# Substitutions in a minibinder against a Priestia koreensis flagellar protein

Target, a flagellar protein from Priestia koreensis: MSEVANCPSCNQLFMKTAFRSMCDSCRKEEDRQFDLVYSFMRKRENRMATSHQITDATGVTEEMIFRFVKQGRLQITKFPNLGYPCDQCGALISQGKICDGCRNSLQRDLTSLADQEKKEESRRSNRGAYHTKNFNES

Starting binder: QLAIIEAIIRAIREEFGDDDRYKRLEGKLFFILFDLEDEDDDDDDDAAEDAERAARQTFDQLERLAASSSQRAFLRFMRQMFIQAIREHIRLRQ

Here is the predicted structure of the unmutated complex.
């Protein structure tokens, strides 16, 4: 399950695997950028920095900082003003792909759809012998 | 002693840094180092026990990811040095 691929960052050929998604030199550069961010944040006066402030101080892009948070390399419980954007609404979050608000909206929408489907099946039962044992099984 | 802890984290990175699965565990190790550097929490006996417990839990996960007995032995040695450095750091504060 390895194959030769182009590195998404530098376009050089590398051996892609299930656990390796970029070439070694780009990975080492990411590690260097992480070390810059960590060295900045380990100072007490910088513990509360936002990703924008970290970018201004270190030159590491906000996208890279968001990646470090999403990876768990930067632990949000010690750096409370960090996070990464919700895929749906852009609010900063510390876990998952979408925020609690977007997740709750999705759950309400799915519940409403299931209730409407049950109503439609009840109405169809009054018209004839329609029956099914499938209720939105995944 | 904190310099020893940092050197251990970087040694693990050199051994396992080509594998994305270690990035979160590395972050947990740096988190322990950060907590030990934070002098505002230094008079709490629970903080010392919390640091050792977090280190053991993190090294348990690292050892399960090791691909060979040689890597597992390396991690067990690093674990011993990491926990010893935590204990010595706390002793020197007293």
């Amino acid at each position: 399950m390895s194959e030769v691929a182009n590195c998404p960052s530098c376009n050089q050929l590398f051996m892609k695997t299930a656990f390796r998604s970029m070439c070694d030199s780009c990975r080492k550069e990411e590690d260097r950028q992480f070390d810059l961010v960590y060295s900045f944040m380990r100072k007490r006066e910088n513990r509360m920095a936002t990703s924008h402030q970290i970018t201004d101080a270190t030159g590491v892009t906000e996208e890279m900082i968001f990646r470090f948070v999403k990876q768990g390399r930067l632990q949000i419980t010690k750096f409370p003003n960090l996070g990464y954007p919700c895929d749906q609404c852009g609010a900063l979050i510390s876990q998952g792909k979408i925020c609690d608000g977007c997740r709750n909206s999705l759950q309400r929408d799915l519940t409403s759809l299931a209730d409407q489907e049950k109503k439609e099946e009840s109405r169809r039962s009054n018209r004839g012998a329609y029956h099914t044992k499938n209720f939105n099984e995944s | 002693q904190l310099a020893i802890i940092e050197a251990i984290i970087r040694a693990i990175r050199e051994e396992f840094g080509d594998d994305d699965r270690y990035k979160r565990l590395e972050g947990k190790l740096f988190f322990i180092l950060f907590d030990l550097e934070d002098e505002d929490d230094d008079d709490d006996d629970d903080a010392a026990e919390d640091a050792e417990r977090a280190a053991r839990q993190t090294f348990d996960q690292l050892e399960r990811l090791a691909a060979s007995s040689s890597q597992r032995a390396f991690l067990r040695f690093m674990r011993q040095m990491f926990i010893q450095a935590i204990r010595e750091h706390i002793r020197l504060r007293q």

Nothing here has been measured: all structures and outcomes are computed predictions.

## Trial 1: R13->M

What does R13->M do to the predicted strength of the complex?

It weakens it greatly. R13, in the binder's first helix, lies against the target's D31 and forms a salt bridge with its D35, despite the target's positive R73 nearby. With methionine, the binder cannot be placed reliably, which suggests that this acidic patch needs a positive partner. R13 stays.

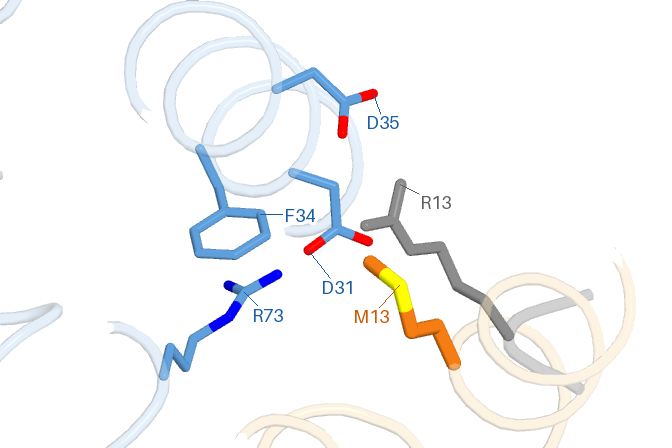
R13->M near the target's D31, F34, D35 and R73, with the old side chain gray, the new one orange and target residues blue. Throughout, dashed lines are the polar contacts of just the one model drawn; the description keeps to bonds found in a majority of the models.

## Trial 2: E39->D

Does E39->D give better predicted affinity than the best design so far has?

No, about equal affinity. The binder's loop residue E39 has no lasting contact with the target, and the shorter aspartate, equally negative, only grazes the target's R44. The substitution is dropped.

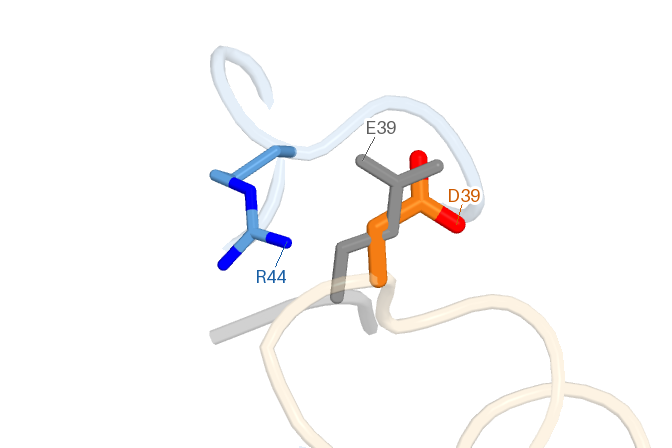
E39->D beside the target's R44.

## Trial 3: E39->A

Is E39->A predicted to be a help, a hindrance or neither for binding?

A help, and it is kept. Neither side chain holds steady contact with the target, so the benefit appears indirect. The binder's D18 gains hydrogen bonds to the target's F19 and S21 and is no longer close to the like charge of its D24. Meanwhile the binder's D20 loses its backbone bond to F19, and its D40 loses a salt bridge with the target's R44. Removing a charge from this very acidic loop may let the binder settle differently.

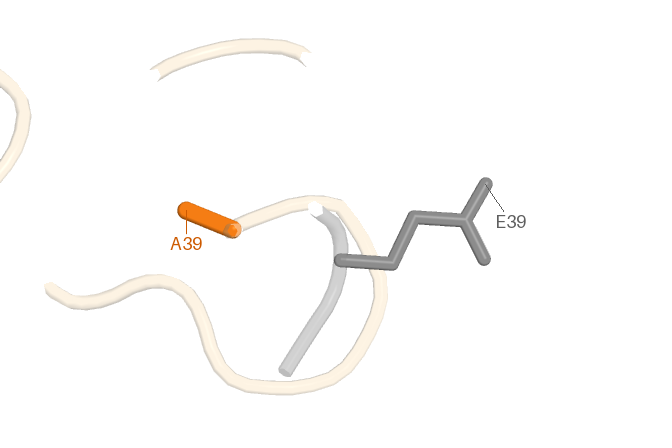
E39->A, with the old binder laid onto the new pose and no target residue close enough to draw.

## Trial 4: E26->F

What is the expected effect of E26->F on binding?

It is expected to diminish binding sharply. E26, in the binder's second helix, forms a salt bridge with the target's R73. Phenylalanine brings bulk without charge, and no dependable pose emerges, probably because that pairing is gone. E26 stays.

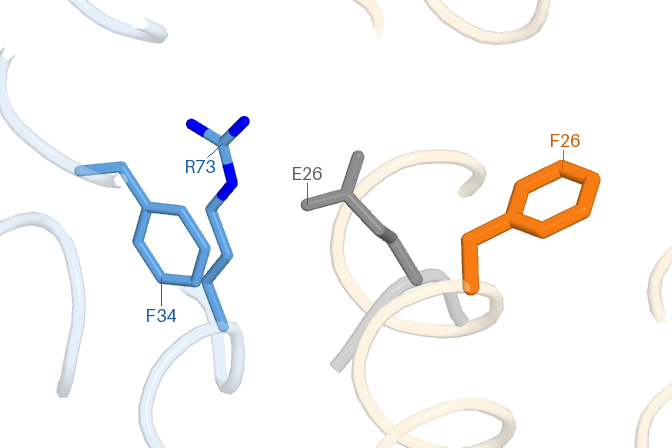
E26->F, laid onto the earlier pose, near the target's F34 and R73.

## Trial 5: R13->F, E15->G and D18->E

How do R13->F, E15->G and D18->E together change the modelled strength of the complex?

They weaken it severely and are discarded. In the binder's first helix, F13 loses arginine's contacts with the target's D31 and D35, while G15 gives up a faint touch on its R20. The binder's loop residue D18 hydrogen-bonds to the target's F19, S21 and M22, which the longer glutamate merely brushes. The damage cannot be assigned to one substitution, though trial 1 makes the loss of R13 a likely contributor.

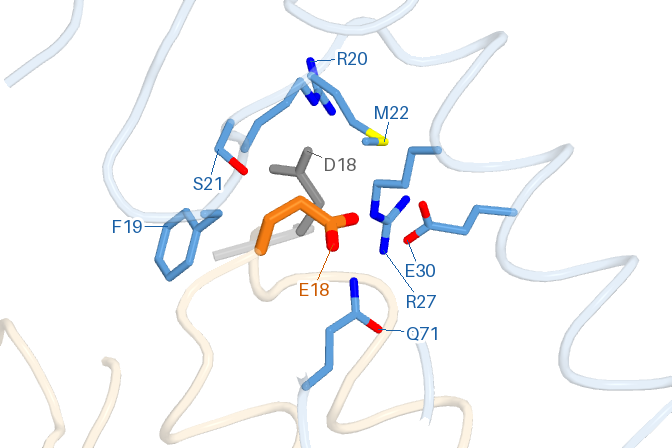
D18->E among the target's F19, R20, S21, M22, R27, E30 and Q71.

## Trial 6: D38->V

Does D38->V improve on the computed affinity of the best design so far?

No, affinity is predicted to be poorer. D38, in the binder's second helix, forms salt bridges with the target's R44 and R47. Valine cannot pair with those charges and hardly reaches R47, which likely explains the decline. D38 stays.

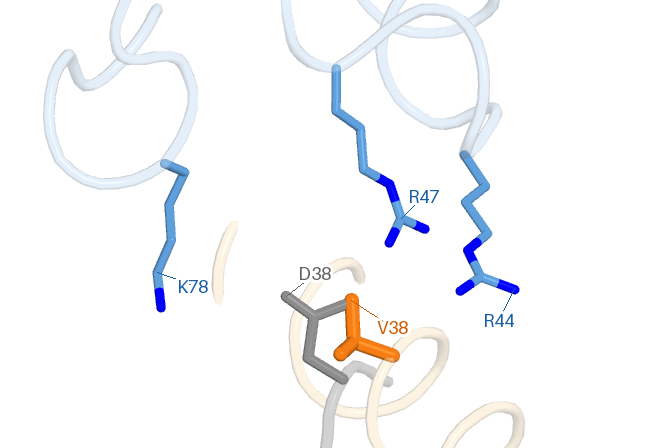
D38->V near the target's R44, R47 and K78.

## Trial 7: A67->L

What is the verdict on A67->L: help, hindrance or neither for predicted binding?

Neither, really. Alanine and leucine both rest against the target's F19 from this binder loop, and the binder's D18 slips off the target's M22. The extra hydrophobic bulk brings no evident advantage, so A67 remains.

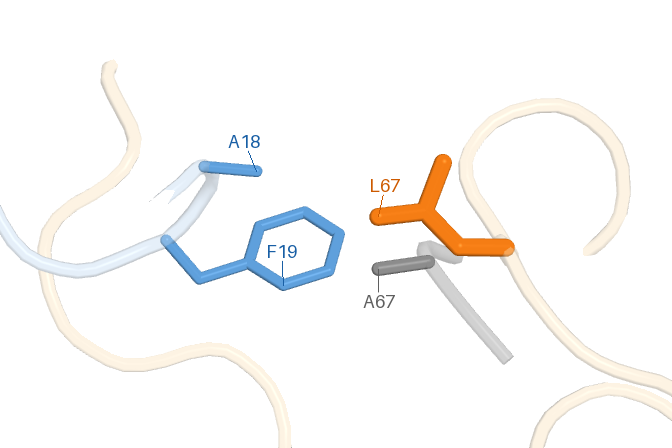
A67->L beside the target's A18 and F19.

## Trial 8: E6->D, F31->L and F34->Q

What effect are E6->D, F31->L and F34->Q expected to have on binding?

They are expected to reduce it greatly and are not kept. E6, in the binder's first helix, pairs with the target's R42. In its second helix, F31 packs against the target's Q75 and K78, and F34 against K78 and F79. With the acid shortened and the rings replaced, no reliable pose is found. Shorter reach, lost packing or a polar amide in a hydrophobic spot could each be responsible.

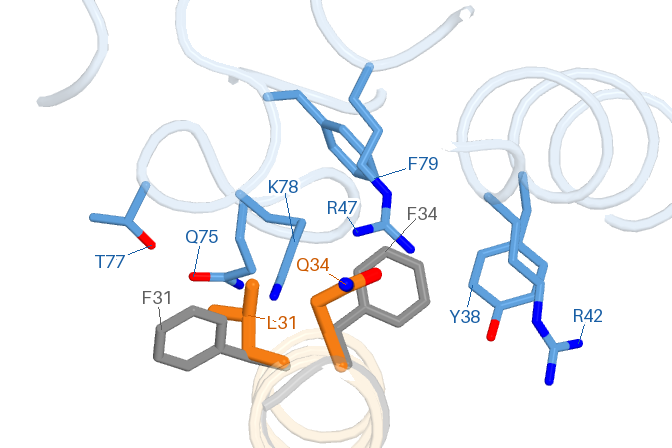
F34->Q and F31->L, laid onto the earlier pose, near the target's Y38, R42, R47, Q75, T77, K78 and F79.

## Trial 9: E26->R

What does E26->R do to the computed strength of the complex?

It weakens it drastically, and E26 again stays. The substitution puts a positive charge where glutamate pairs with the target's R73, and the binder's placement becomes uncertain. Since uncharged phenylalanine also fares badly, losing the salt bridge may be enough, with or without added repulsion.

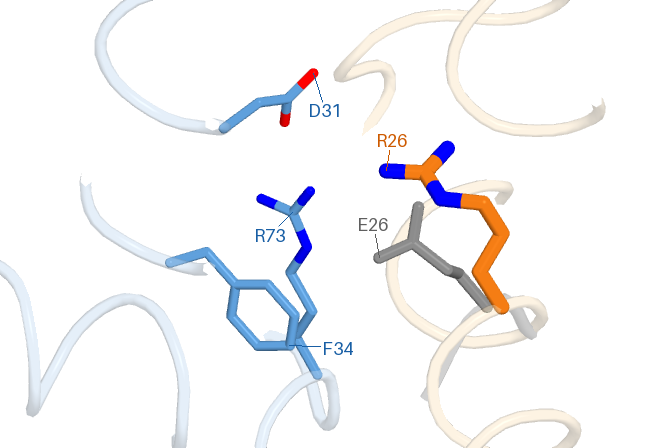
E26->R, laid onto the earlier pose, near the target's D31, F34 and R73.

## Trial 10: K23->Y

Does K23->Y give better predicted affinity than the best design so far has?

Yes, better affinity, and it is carried forward. K23, in the binder's second helix, forms a salt bridge with the target's D31 but also presses against its positive R73. Tyrosine gives up the bridge and lies against the target's Q71 and R73. An aromatic ring suits arginine's flat charged group, and relief from repulsion may outweigh the lost pairing. Farther away, the binder's F34 gains contact with the target's M41, and its D42 pairs with the target's R44.

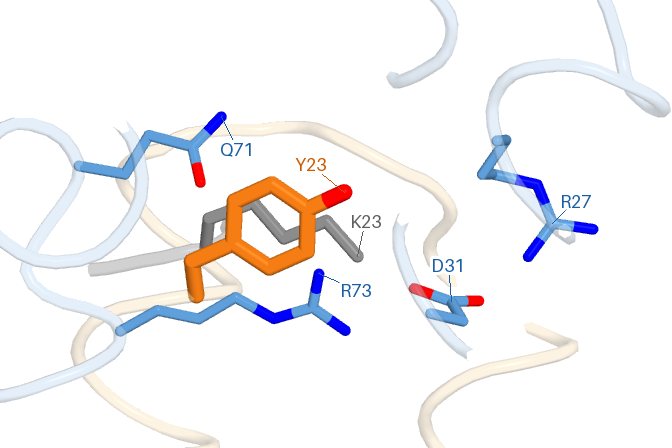
K23->Y among the target's R27, D31, Q71 and R73.

## Trial 11: D35->S

Is D35->S likely to help predicted binding, hinder it or do neither?

It helps, and joins the best design so far. The binder's D35, in the second helix, forms a salt bridge with the target's K78, whereas serine makes a hydrogen bond to it. The binder's D38 now also pairs with K78, and its D41 with the target's R44. A small neutral side chain may ease crowding among the binder's acids while still engaging the lysine.

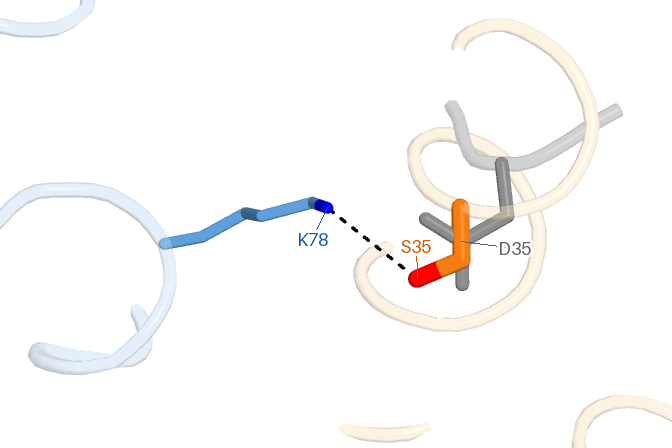
D35->S beside the target's K78.

## Trial 12: R24->P

How is R24->P expected to affect binding?

No real effect is expected, so it is set aside. R24, early in the binder's second helix, has a backbone hydrogen bond with the target's Q75. Proline only skims the target's Q71, G72 and Q75. The target's R44 loses salt bridges with the binder's D41 and D42 but gains a backbone hydrogen bond with its D38. Proline often disrupts helices, and may be tolerated here because the helix has only just begun.

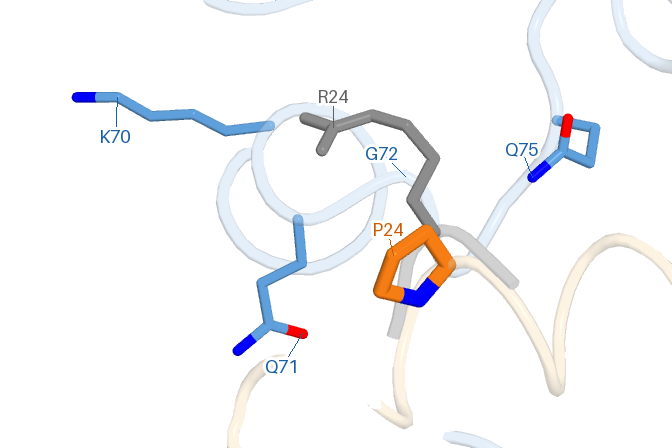
R24->P near the target's K70, Q71, G72 and Q75.

## Trial 13: R21->M

What happens to the predicted strength of the complex with R21->M?

It falls, so R21 stays. This arginine in the binder's second helix makes only glancing contact with the target's F19, and methionine makes none that lasts. That hardly explains the result. The cause may be indirect, since the binder's F31 loses contact with the target's Q75 and its S35 loses the hydrogen bond to the target's K78.

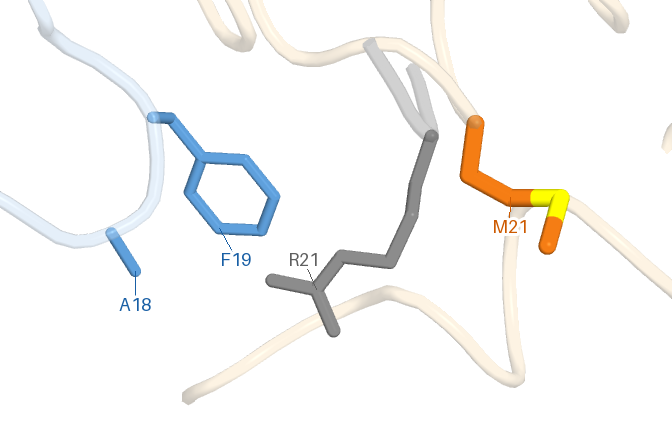
R21->M near the target's A18 and F19.

## Trial 14: D20->E, R24->P and F34->L

Do D20->E, R24->P and F34->L give better modelled affinity than the best design so far has?

Yes, better affinity is predicted, and all are kept. Each lies in the binder's second helix. D20 has no stable target contact, but the longer glutamate lies along the target's F19, R20 and S21, hydrogen-bonding to S21 and the backbone of F19. P24 again trades the bond with the target's Q75 for light contact, and the binder's D41 and D42 again lose their pairing with the target's R44.

L34 retains hydrophobic packing against the target's Y38, R42, K78 and F79, though not M41 or R47. As R24->P alone changes little, the gain plausibly involves E20 or L34, but neither is tested separately.

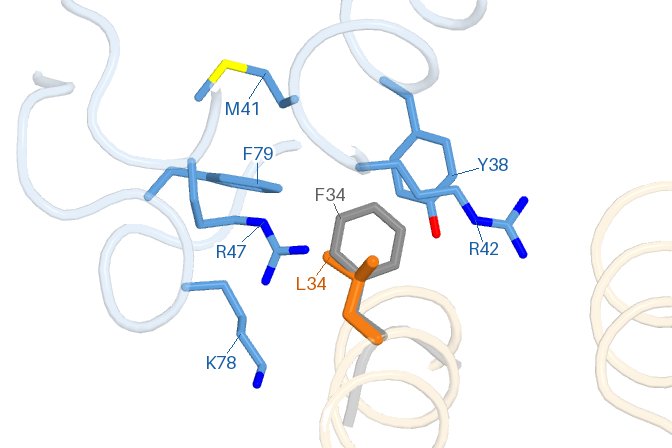
F34->L among the target's Y38, M41, R42, R47, K78 and F79.

## Trial 15: E37->D

Does E37->D count as a help or a hindrance to predicted binding?

Neither, and E37 remains. In the binder's second helix, glutamate lies against the target's R42 and forms a salt bridge with it. The shorter aspartate instead makes a backbone hydrogen bond with the target's R44, while the binder's G17 gains one with the target's R27. These exchanges may roughly cancel.

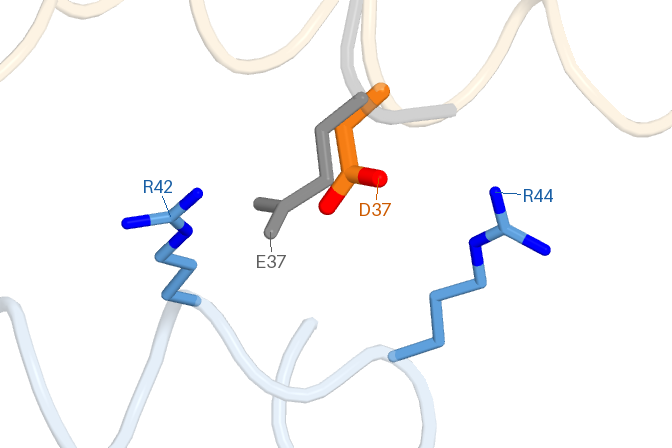
E37->D near the target's R42 and R44.

## Trial 16: F30->I

What is the expected effect of F30->I on binding?

Essentially none, and F30 is retained. At this position in the binder's second helix, both side chains pack against the target's F34 and Y38, suggesting that hydrophobic contact matters more than a ring. The binder's E37 loses some packing against the target's R42, without evident cost.

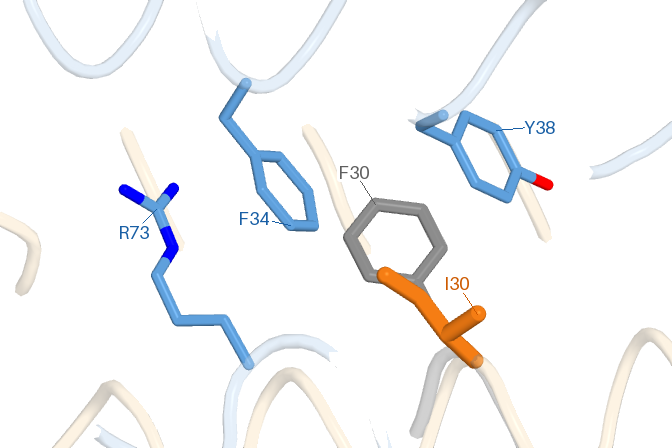
F30->I beside the target's F34, Y38 and R73.

## The final design

The best design overall comes from trial 14 and carries D20->E, K23->Y, R24->P, F34->L, D35->S and E39->A. It is predicted to bind far better than the starting binder, with a confidently modelled interface.

Final binder: QLAIIEAIIRAIREEFGDDERYYPLEGKLFFILLSLEDADDDDDDDAAEDAERAARQTFDQLERLAASSSQRAFLRFMRQMFIQAIREHIRLRQ

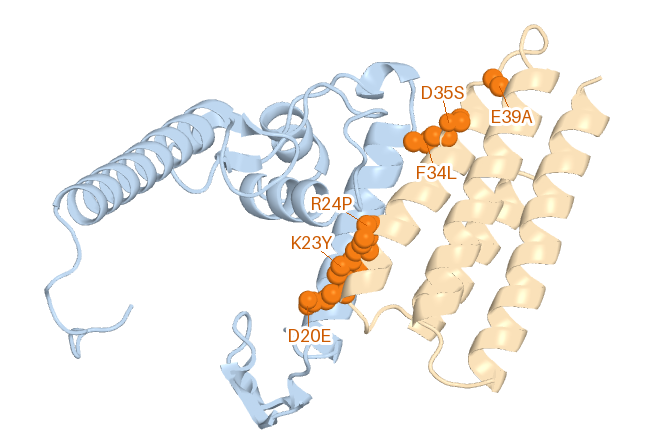
The final complex, with the target pale blue, the binder pale orange and side chains that differ from the start as orange spheres.

## What does this target want from a binder?

The predictions favor matched charges around a hydrophobic center. The clearest needs are the binder's R13 against the target's D31 and D35, its E26 against the target's R73, and its D38 against the target's R44, R47 and K78. The binder's R10 also pairs with the target's D35, and its E6 and E37 with the target's R42, though aspartate is tolerated at 37.

Hydrophobic side chains at binder positions 30, 31 and 34 cover the target's F34, Y38, K78 and F79. Phenylalanine or isoleucine serves at 30, and the best design has phenylalanine at 31 and leucine at 34. Its E20 hydrogen-bonds to the target's F19–S21 loop.

More charge is not always favored: the binder is predicted to do better with tyrosine at 23, serine at 35 and alanine at 39. The predictions argue against hydrophobic replacements for its R13, R21, E26 or D38, and against a positive charge at 23 or 26, next to the target's R73.